Nanobody design against a thioredoxin 1-like protein

The target is a thioredoxin 1-like protein from Antennarius striatus, and the binder is a 120-residue nanobody. All structures and outcomes here are computed predictions, and none has been tested by experiment.

Target sequence: MSSSGEVIVIHSEEEFKTKVLQSSSLVIVDFYAEWCGPCRQFSPVLRKAGKMFKDDVVIVKVDIDEVSTLADTYSVRSIPTVIVFQDGQIVERKEGAMPEQALTAFIQTRIGKK

Starting nanobody: EVQLVESGGGLVQPGGSLRLSCTTSTSLSSLSLVGWYRQAPGKQRELVASIWSDGTTNYADSMKGRFTISRDNARNTVFLEMNNLTTEDTAVYYCNAYKLVGGTYLVSYWGQGTQVTVSS

The two are predicted to dock like this:
Amino acid sequence: MSSSGEVIVIHSEEEFKTKVLQSSSLVIVDFYAEWCGPCRQFSPVLRKAGKMFKDDVVIVKVDIDEVSTLADTYSVRSIPTVIVFQDGQIVERKEGAMPEQALTAFIQTRIGKK
Amino acid sequence: EVQLVESGGGLVQPGGSLRLSCTTSTSLSSLSLVGWYRQAPGKQRELVASIWSDGTTNYADSMKGRFTISRDNARNTVFLEMNNLTTEDTAVYYCNAYKLVGGTYLVSYWGQGTQVTVSS
Repeated sequence: MSSSGEVIVIHSEEEFKTKVLQSSSLVIVDFYAEWCGPCRQFSPVLRKAGKMFKDDVVIVKVDIDEVSTLADTYSVRSIPTVIVFQDGQIVERKEGAMPEQALTAFIQTRIGKK
Repeated sequence: EVQLVESGGGLVQPGGSLRLSCTTSTSLSSLSLVGWYRQAPGKQRELVASIWSDGTTNYADSMKGRFTISRDNARNTVFLEMNNLTTEDTAVYYCNAYKLVGGTYLVSYWGQGTQVTVSS
């Protein structure tokens, strides 16, 4: 079913609304597909970040084949794509898998701006 | 950038067959994955079938046995053979392709779609 407990997998637009748009937390959303090689390489990096920053960020994954309407809504043209939400607003967007140090620095910068 | 052009859609009676074609502007071997998605009015786009550059195929569970995806590298064309069609297969069918960039992400390209209408 789901992987580690630090990452939330979204299965519908309704879950996205409640877990991402209505969250008061900094939410990092990873758009991915199960067959995507770079996405699979990025997944353990996201899990580590979720554990490291569990009190500061929420990490969410959206399968673009399962919830294709979200991929359309946010114009996701490449995978993996990370979109960062704060109080329902997009505050950052990045394409491509990141190594652990890059994702850590990226998150720390966003936490500091809160 | 990659352009994808679909053809072969149309009106067909239930139980009938159609073959869709997707011609790519670049070599098929430069694309990691090419496939077909469909979207009926008011519904979410769903995977129908996909084929990797090495010829490996994948089908949505509901499509197995009725649909066949294949590729012709010489023509830069991917085909979807659709058999035993029902009204539930009525949709716009989109060709989709992914190209690996820098080892870190896959970029998607979409065709404009071709209408398939199954009606008596």

Numbering runs sequentially along each chain, without an antibody scheme. The site spans the target's W35, C36 and P38, the loop from V76 to P80, the stretch from E95 to A97, and a largely polar patch from I64 to D72.

In the starting model, the binder's CDR3 forms backbone hydrogen bonds from T104, L106 and S108 to target A97, I79 and R77, respectively. Binder L33 (CDR1), W52 (CDR2), Y98 and L106 (both CDR3) surround target W35. In the framework, Y37 hydrogen-bonds to target D65, Q44 meets target E66 to T69, and R45 forms a salt bridge with target D72. Each trial is judged against the parent sequence, the best design up to that point.

Following Y105M, the complex shows improved predicted binding. The tyrosine lies against target S78 and G96, whereas methionine lies against E95 and G96. A flexible, nonpolar chain may fit this surface better than a rigid ring. The gain comes despite lost hydrogen bonds from binder Y37 and Q44, and M105 enters the parent sequence.

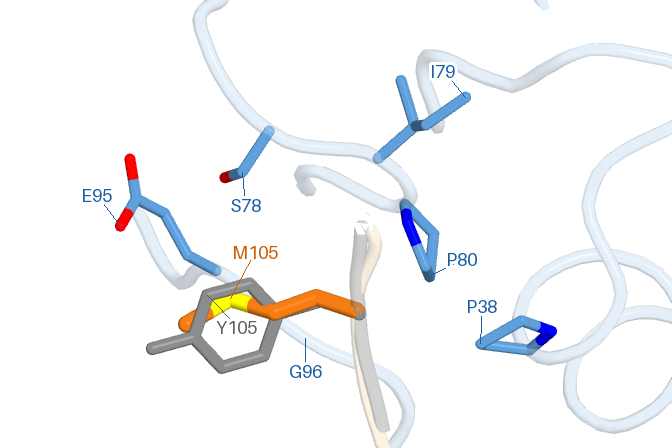
Y105M near target S78, E95 and G96, with the old side chain gray, the new one orange and target residues blue. The close-ups each come from a single predicted structure, whose polar contacts are dashed; the discussion ignores those that don't recur across predictions.

The next trial evaluates W52V+Y98G+T104M, and the result is predicted to be a far looser binder. No reliable pose emerges. Two aromatic rings that cover target W35 disappear together, a plausible cause, though the change at 104 beside target A97 may also contribute.

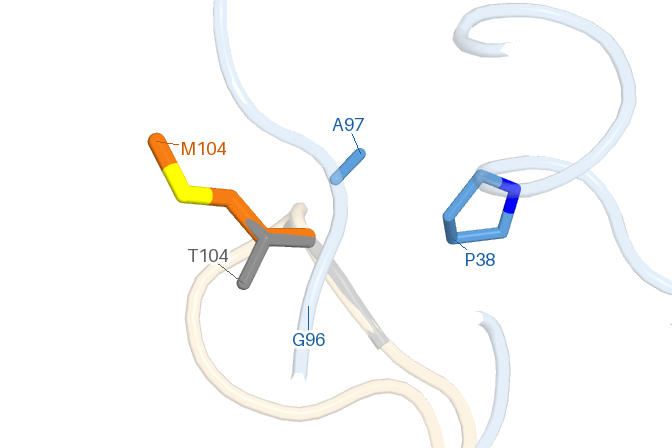
T104M with target P38, G96 and A97.

The predicted effect of G103K on binding is about neutral. Both glycine and lysine only graze target P38 and Q41, so the added charge appears to find no partner. The parent sequence keeps G103.

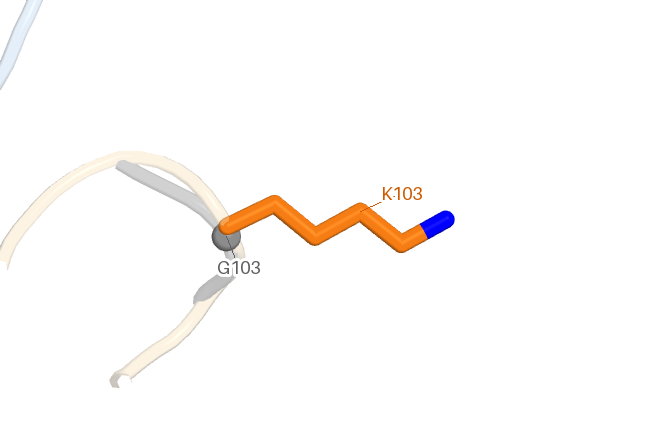
G103K, with no target residue close enough to be drawn.

With Y98F+L106W+S108F, modelled binding is severely impaired, and the binder has no dependable placement. Binder L106 normally sits against target W35 and C36, and both it and S108 make backbone hydrogen bonds. Large rings may crowd that close approach, although the loss of the Y98 hydroxyl is not tested separately.

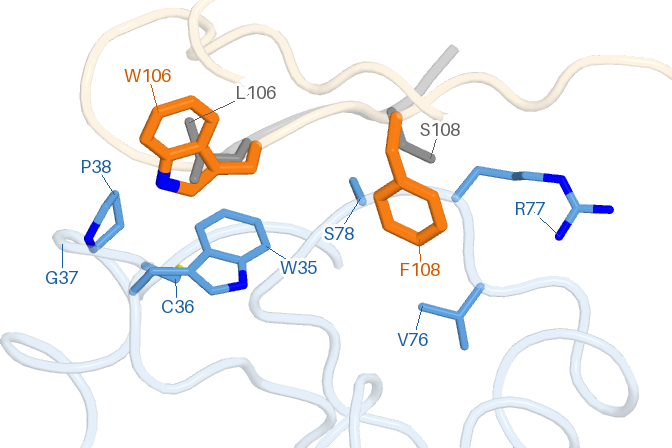
L106W+S108F near target W35, C36, P38 and R77.

T104V+L106I gives a much looser predicted binder, again without a trustworthy pose. Both changes look conservative, but they affect the residues bonded to target A97 and I79. Isoleucine branches closer to the backbone than leucine and might disturb this pairing, and valine lacks threonine's hydroxyl.

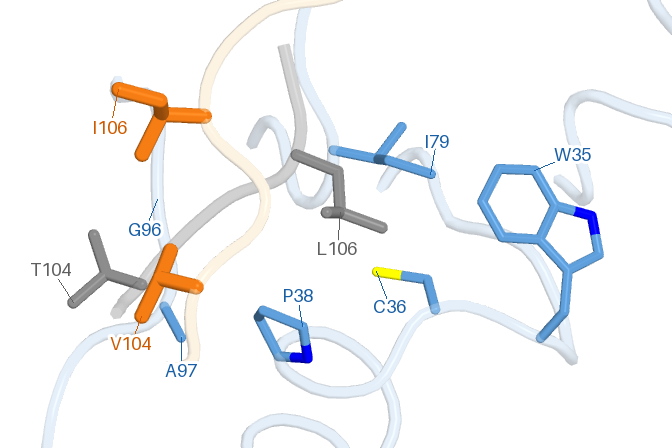
L106I+T104V laid onto the earlier design's pose, near target W35, C36, I79 and A97.

The computed effect of Y98N+G103R+S108H is a large reduction in binding. The model cannot place this variant with confidence. Since position 103 tolerates lysine, suspicion falls more on losing the Y98 ring from target W35 and I79, or on placing histidine beside target R77.

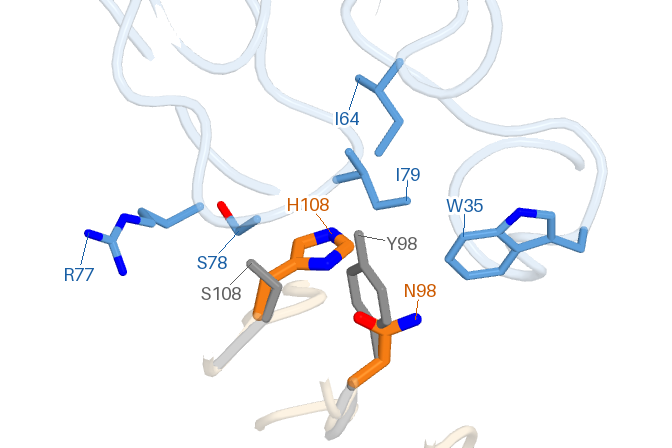
Y98N+S108H laid onto the earlier design's pose, near target W35, I64, R77 and I79.

After M105D, predicted binding is greatly impaired. Aspartate keeps the contact with target G96 and hydrogen-bonds to S78, but it loses E95, the pose shifts, and binder L100 leaves target P38. The new bond probably cannot pay for holding a negative charge against the surface near acidic E95.

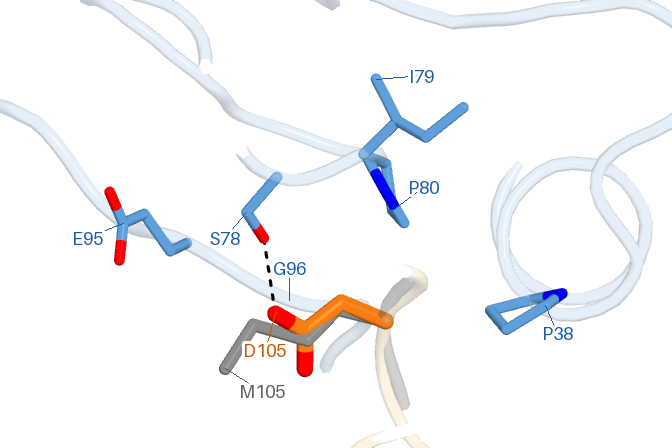
M105D among target S78, I79, E95 and G96.

Next comes L33R+L106I, predicted to bind far more loosely than the parent sequence. Arginine at 33 fails to hold leucine's contact with target W35. I106 keeps W35, C36 and the I79 backbone bond and adds P38, so the visible loss is at 33, though the earlier I106 variant also fares badly.

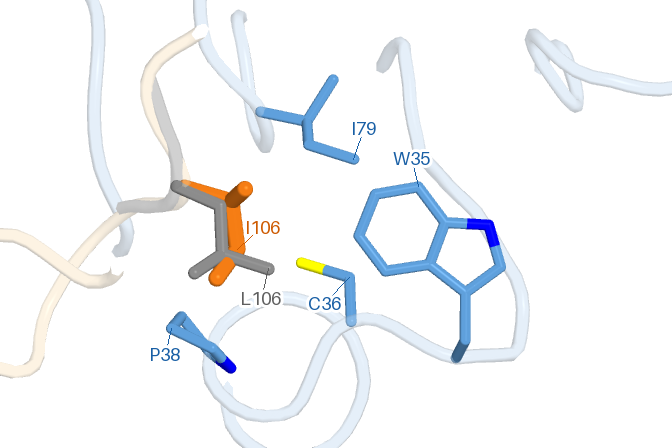
L106I with target W35, C36, P38 and I79.

For M105G, the predicted effect is a steep reduction in binding, with no credible pose. Glycine removes the side chain covering target E95 and G96 and makes CDR3 more flexible between two backbone anchors. Either could matter, and this lone substitution shows how much the model depends on position 105.

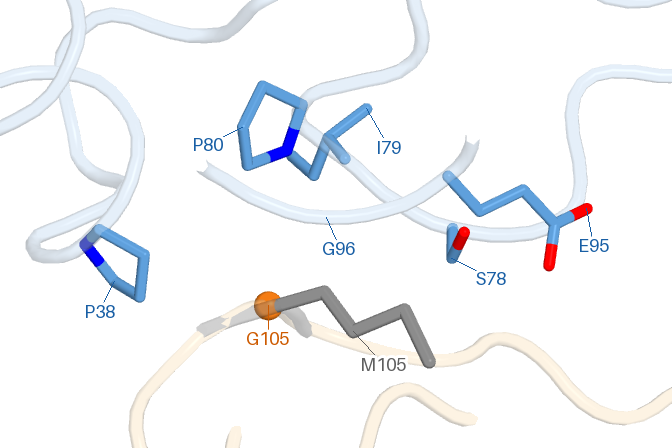
M105G near target S78, E95 and G96.

Following Y98M+L100V+M105H, the complex shows much weaker predicted binding and no well-defined pose. The trial removes a ring from target W35, shortens the side chain at target P38 and puts a polar ring beside target G96. Their individual costs cannot be separated.

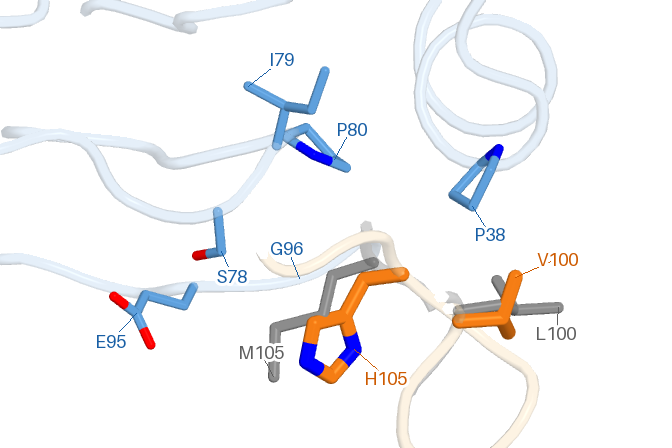
M105H+L100V laid onto the earlier design's pose, near target P38, S78, E95 and G96.

W52V+Y98V+L106A yields a looser predicted binder. V52 loses target W35, V98 keeps W35 but loses I79, and A106 retains only its backbone bond to I79. Binder M105 also leaves target E95. Added hydrogen bonds from binder Y37 and Q44 apparently do not make up for the thinner nonpolar contact.

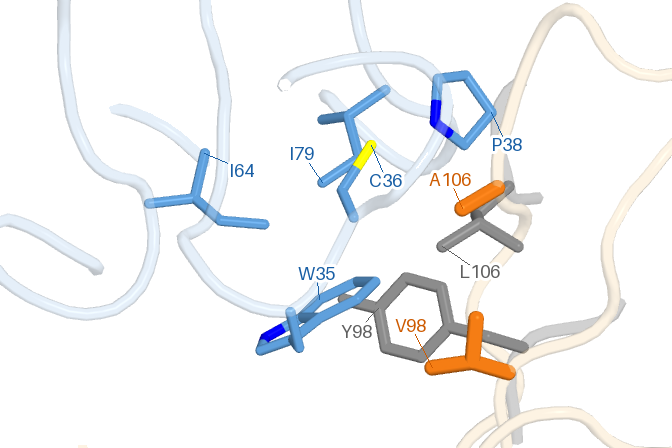
L106A+Y98V with target W35, C36, I64 and I79.

The effect of L33Y+L100A+L106Y is a large predicted reduction in binding. Y33 stays against target W35 and adds a hydrogen bond to D65, while Y106 keeps leucine's contacts and adds P38. A100, however, no longer reaches target P38. That loss or strain from the larger Y106 may outweigh the additions.

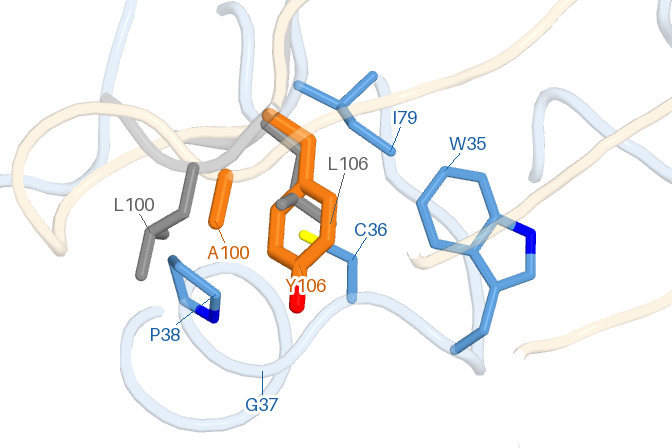
L106Y+L100A near target W35, C36, P38 and I79.

With L33Y+W52R, modelled binding improves. Both new residues keep contact with target W35, whose indole can favorably meet an aromatic ring or arginine's flat, charged tip. CDR3 also appears to seat more closely, as M105 gains target S78 and L106 gains target P38 and I79. Neither substitution is tested alone, and both are carried forward.

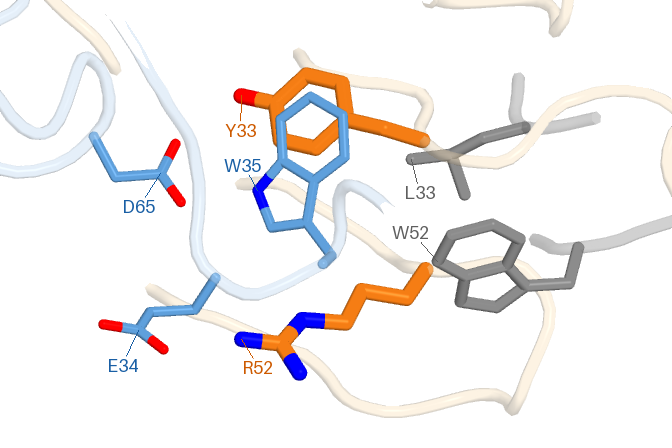
L33Y+W52R with target E34, W35 and D65.

Y98R+T104I+S108M produces a tighter predicted binder than the parent sequence. R98 trades tyrosine's contacts with target W35, I64 and I79 for a salt bridge to D65. I104 adds contact with target G96, and M108 reaches target I64 and V76, each keeping its backbone bond. Binder Y37 regains target D65, although L106 loses target W35. Methionine may take over nonpolar surface that tyrosine vacates, so the changes may depend on one another. All three are retained.

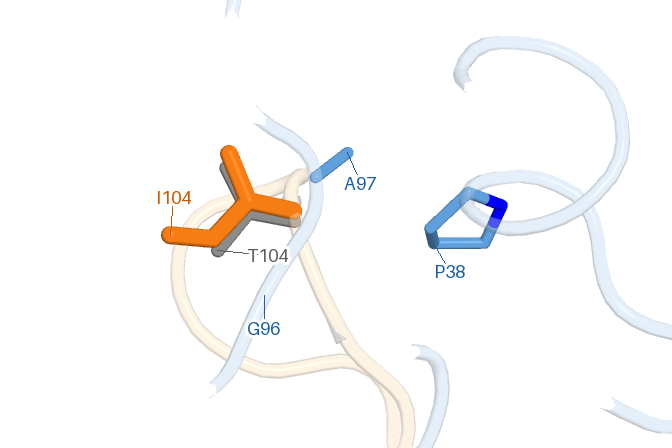
T104I with target P38, G96 and A97.

The predicted effect of R52Y+L100Y+I104F is a sharp reduction in binding. Y100 and F104 preserve the contacts with target P38, G96 and A97, but Y52 does not hold target W35. Binder Y33 also loses W35, which now meets R98, L106 and M108, and binder Y37 loses target D65. This rearrangement may account for the cost.

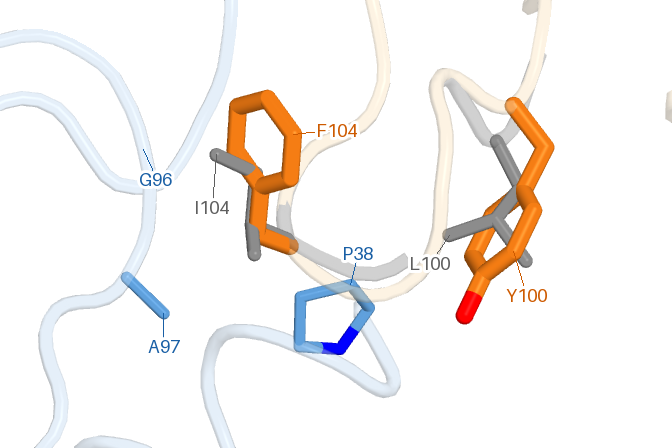
I104F+L100Y with target P38, G96 and A97.

Following T56I+I104F+L106Y, the complex shows impaired predicted binding. In CDR2, I56 loses threonine's contact with target W35. F104 keeps its partners, while Y106 gains target W35 and loses side-chain contact with I79. Binder Y33 and Y37 again release target W35 and D65. F104 is common to both trials with this pattern, which makes it a suspect without isolating it.

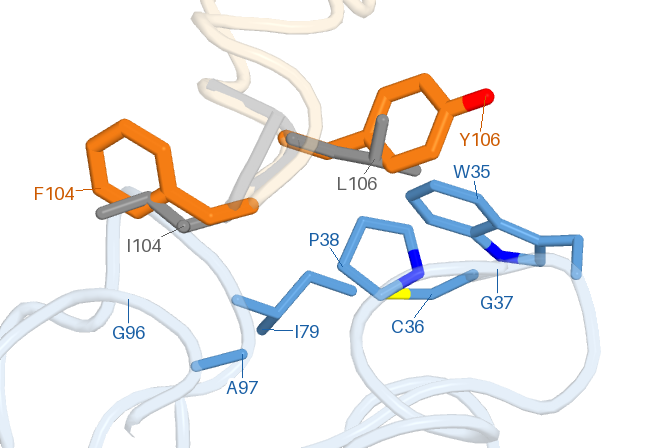
L106Y+I104F near target W35, P38, I79 and G96.

L100F+I104P is expected to give a looser binder. F100 still touches target P38, and P104 keeps G96 and the A97 backbone bond. Binder Q44 loses a hydrogen bond to target S68 but gains contact with T69, and M105 gains target S78. These small changes do not clearly explain the decline.

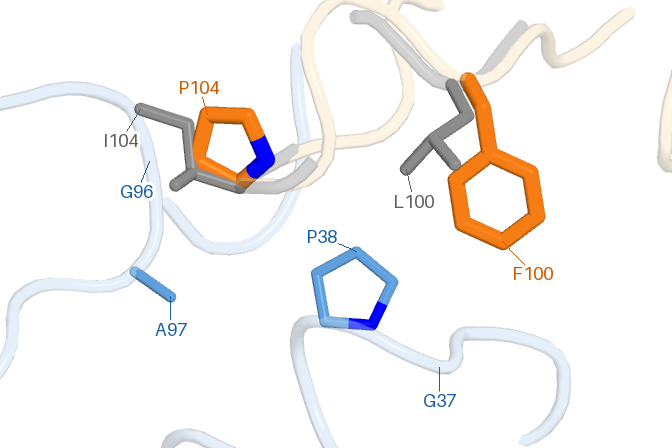
I104P+L100F with target G37, P38, G96 and A97.

The computed effect of I104V+M108S is a large reduction in binding. S108 loses methionine's hold on target I64, V76 and R77, and the pose shifts. V104 now bonds to the backbone of target I79 instead of A97, suggesting that CDR3 slips out of register. Serine at 108 is tolerated in earlier designs with Y98, so M108 may matter especially alongside R98.

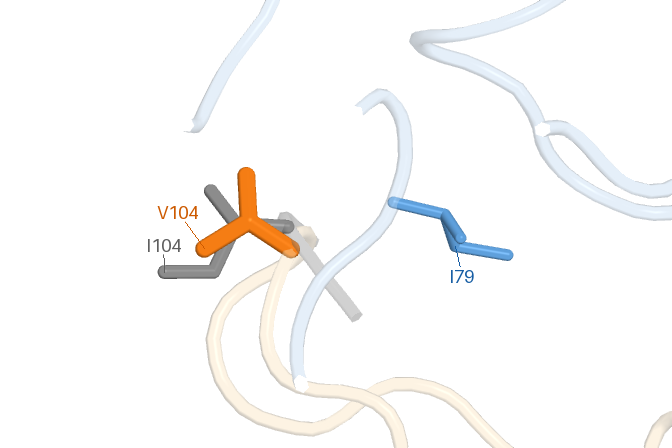
I104V beside target I79, with the old binder laid onto the new pose.

The best design overall carries L33Y+W52R+Y98R+T104I+Y105M+S108M. It is predicted to bind far better than the starting nanobody, with a confidently modelled interface.

Final nanobody: EVQLVESGGGLVQPGGSLRLSCTTSTSLSSLSYVGWYRQAPGKQRELVASIRSDGTTNYADSMKGRFTISRDNARNTVFLEMNNLTTEDTAVYYCNARKLVGGIMLVMYWGQGTQVTVSS

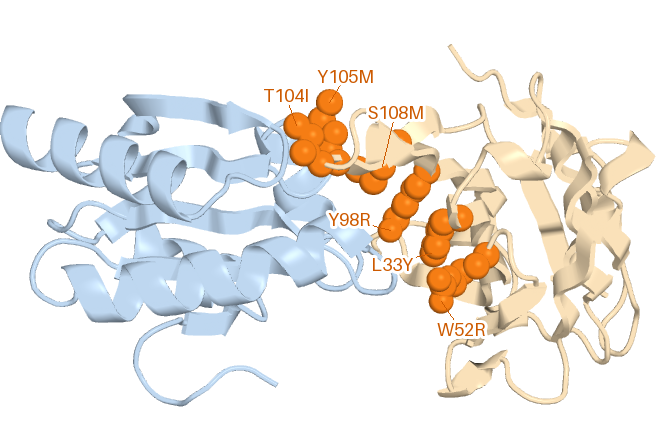
The whole final complex, with the target pale blue, the binder pale orange and side chains that differ from the start as orange spheres.

The predictions favor a CDR3 whose backbone pairs with target A97, I79 and R77 through positions 104, 106 and 108, supported by medium-sized nonpolar side chains. These are isoleucine at 104 over target G96, methionine at 105 against E95 and G96, leucine at 106 against C36, P38 and I79, and methionine at 108 toward I64 and V76. Binder L100 covers target P38. The preference at 105 has the most direct support, since the others rest on combined substitutions.

The models also favor enclosing target W35 with binder Y33, R52, T56 and N58, and meeting its acidic patch with R98 and Y37 at D65 and R45 at D72, while binder Q44 hydrogen-bonds nearby. They argue against aspartate or glycine at 105 and, less directly, against replacing L100 or L106, putting rings at 104 or 108, or shrinking several side chains around target W35 at once. Lysine at 103 brings no predicted benefit.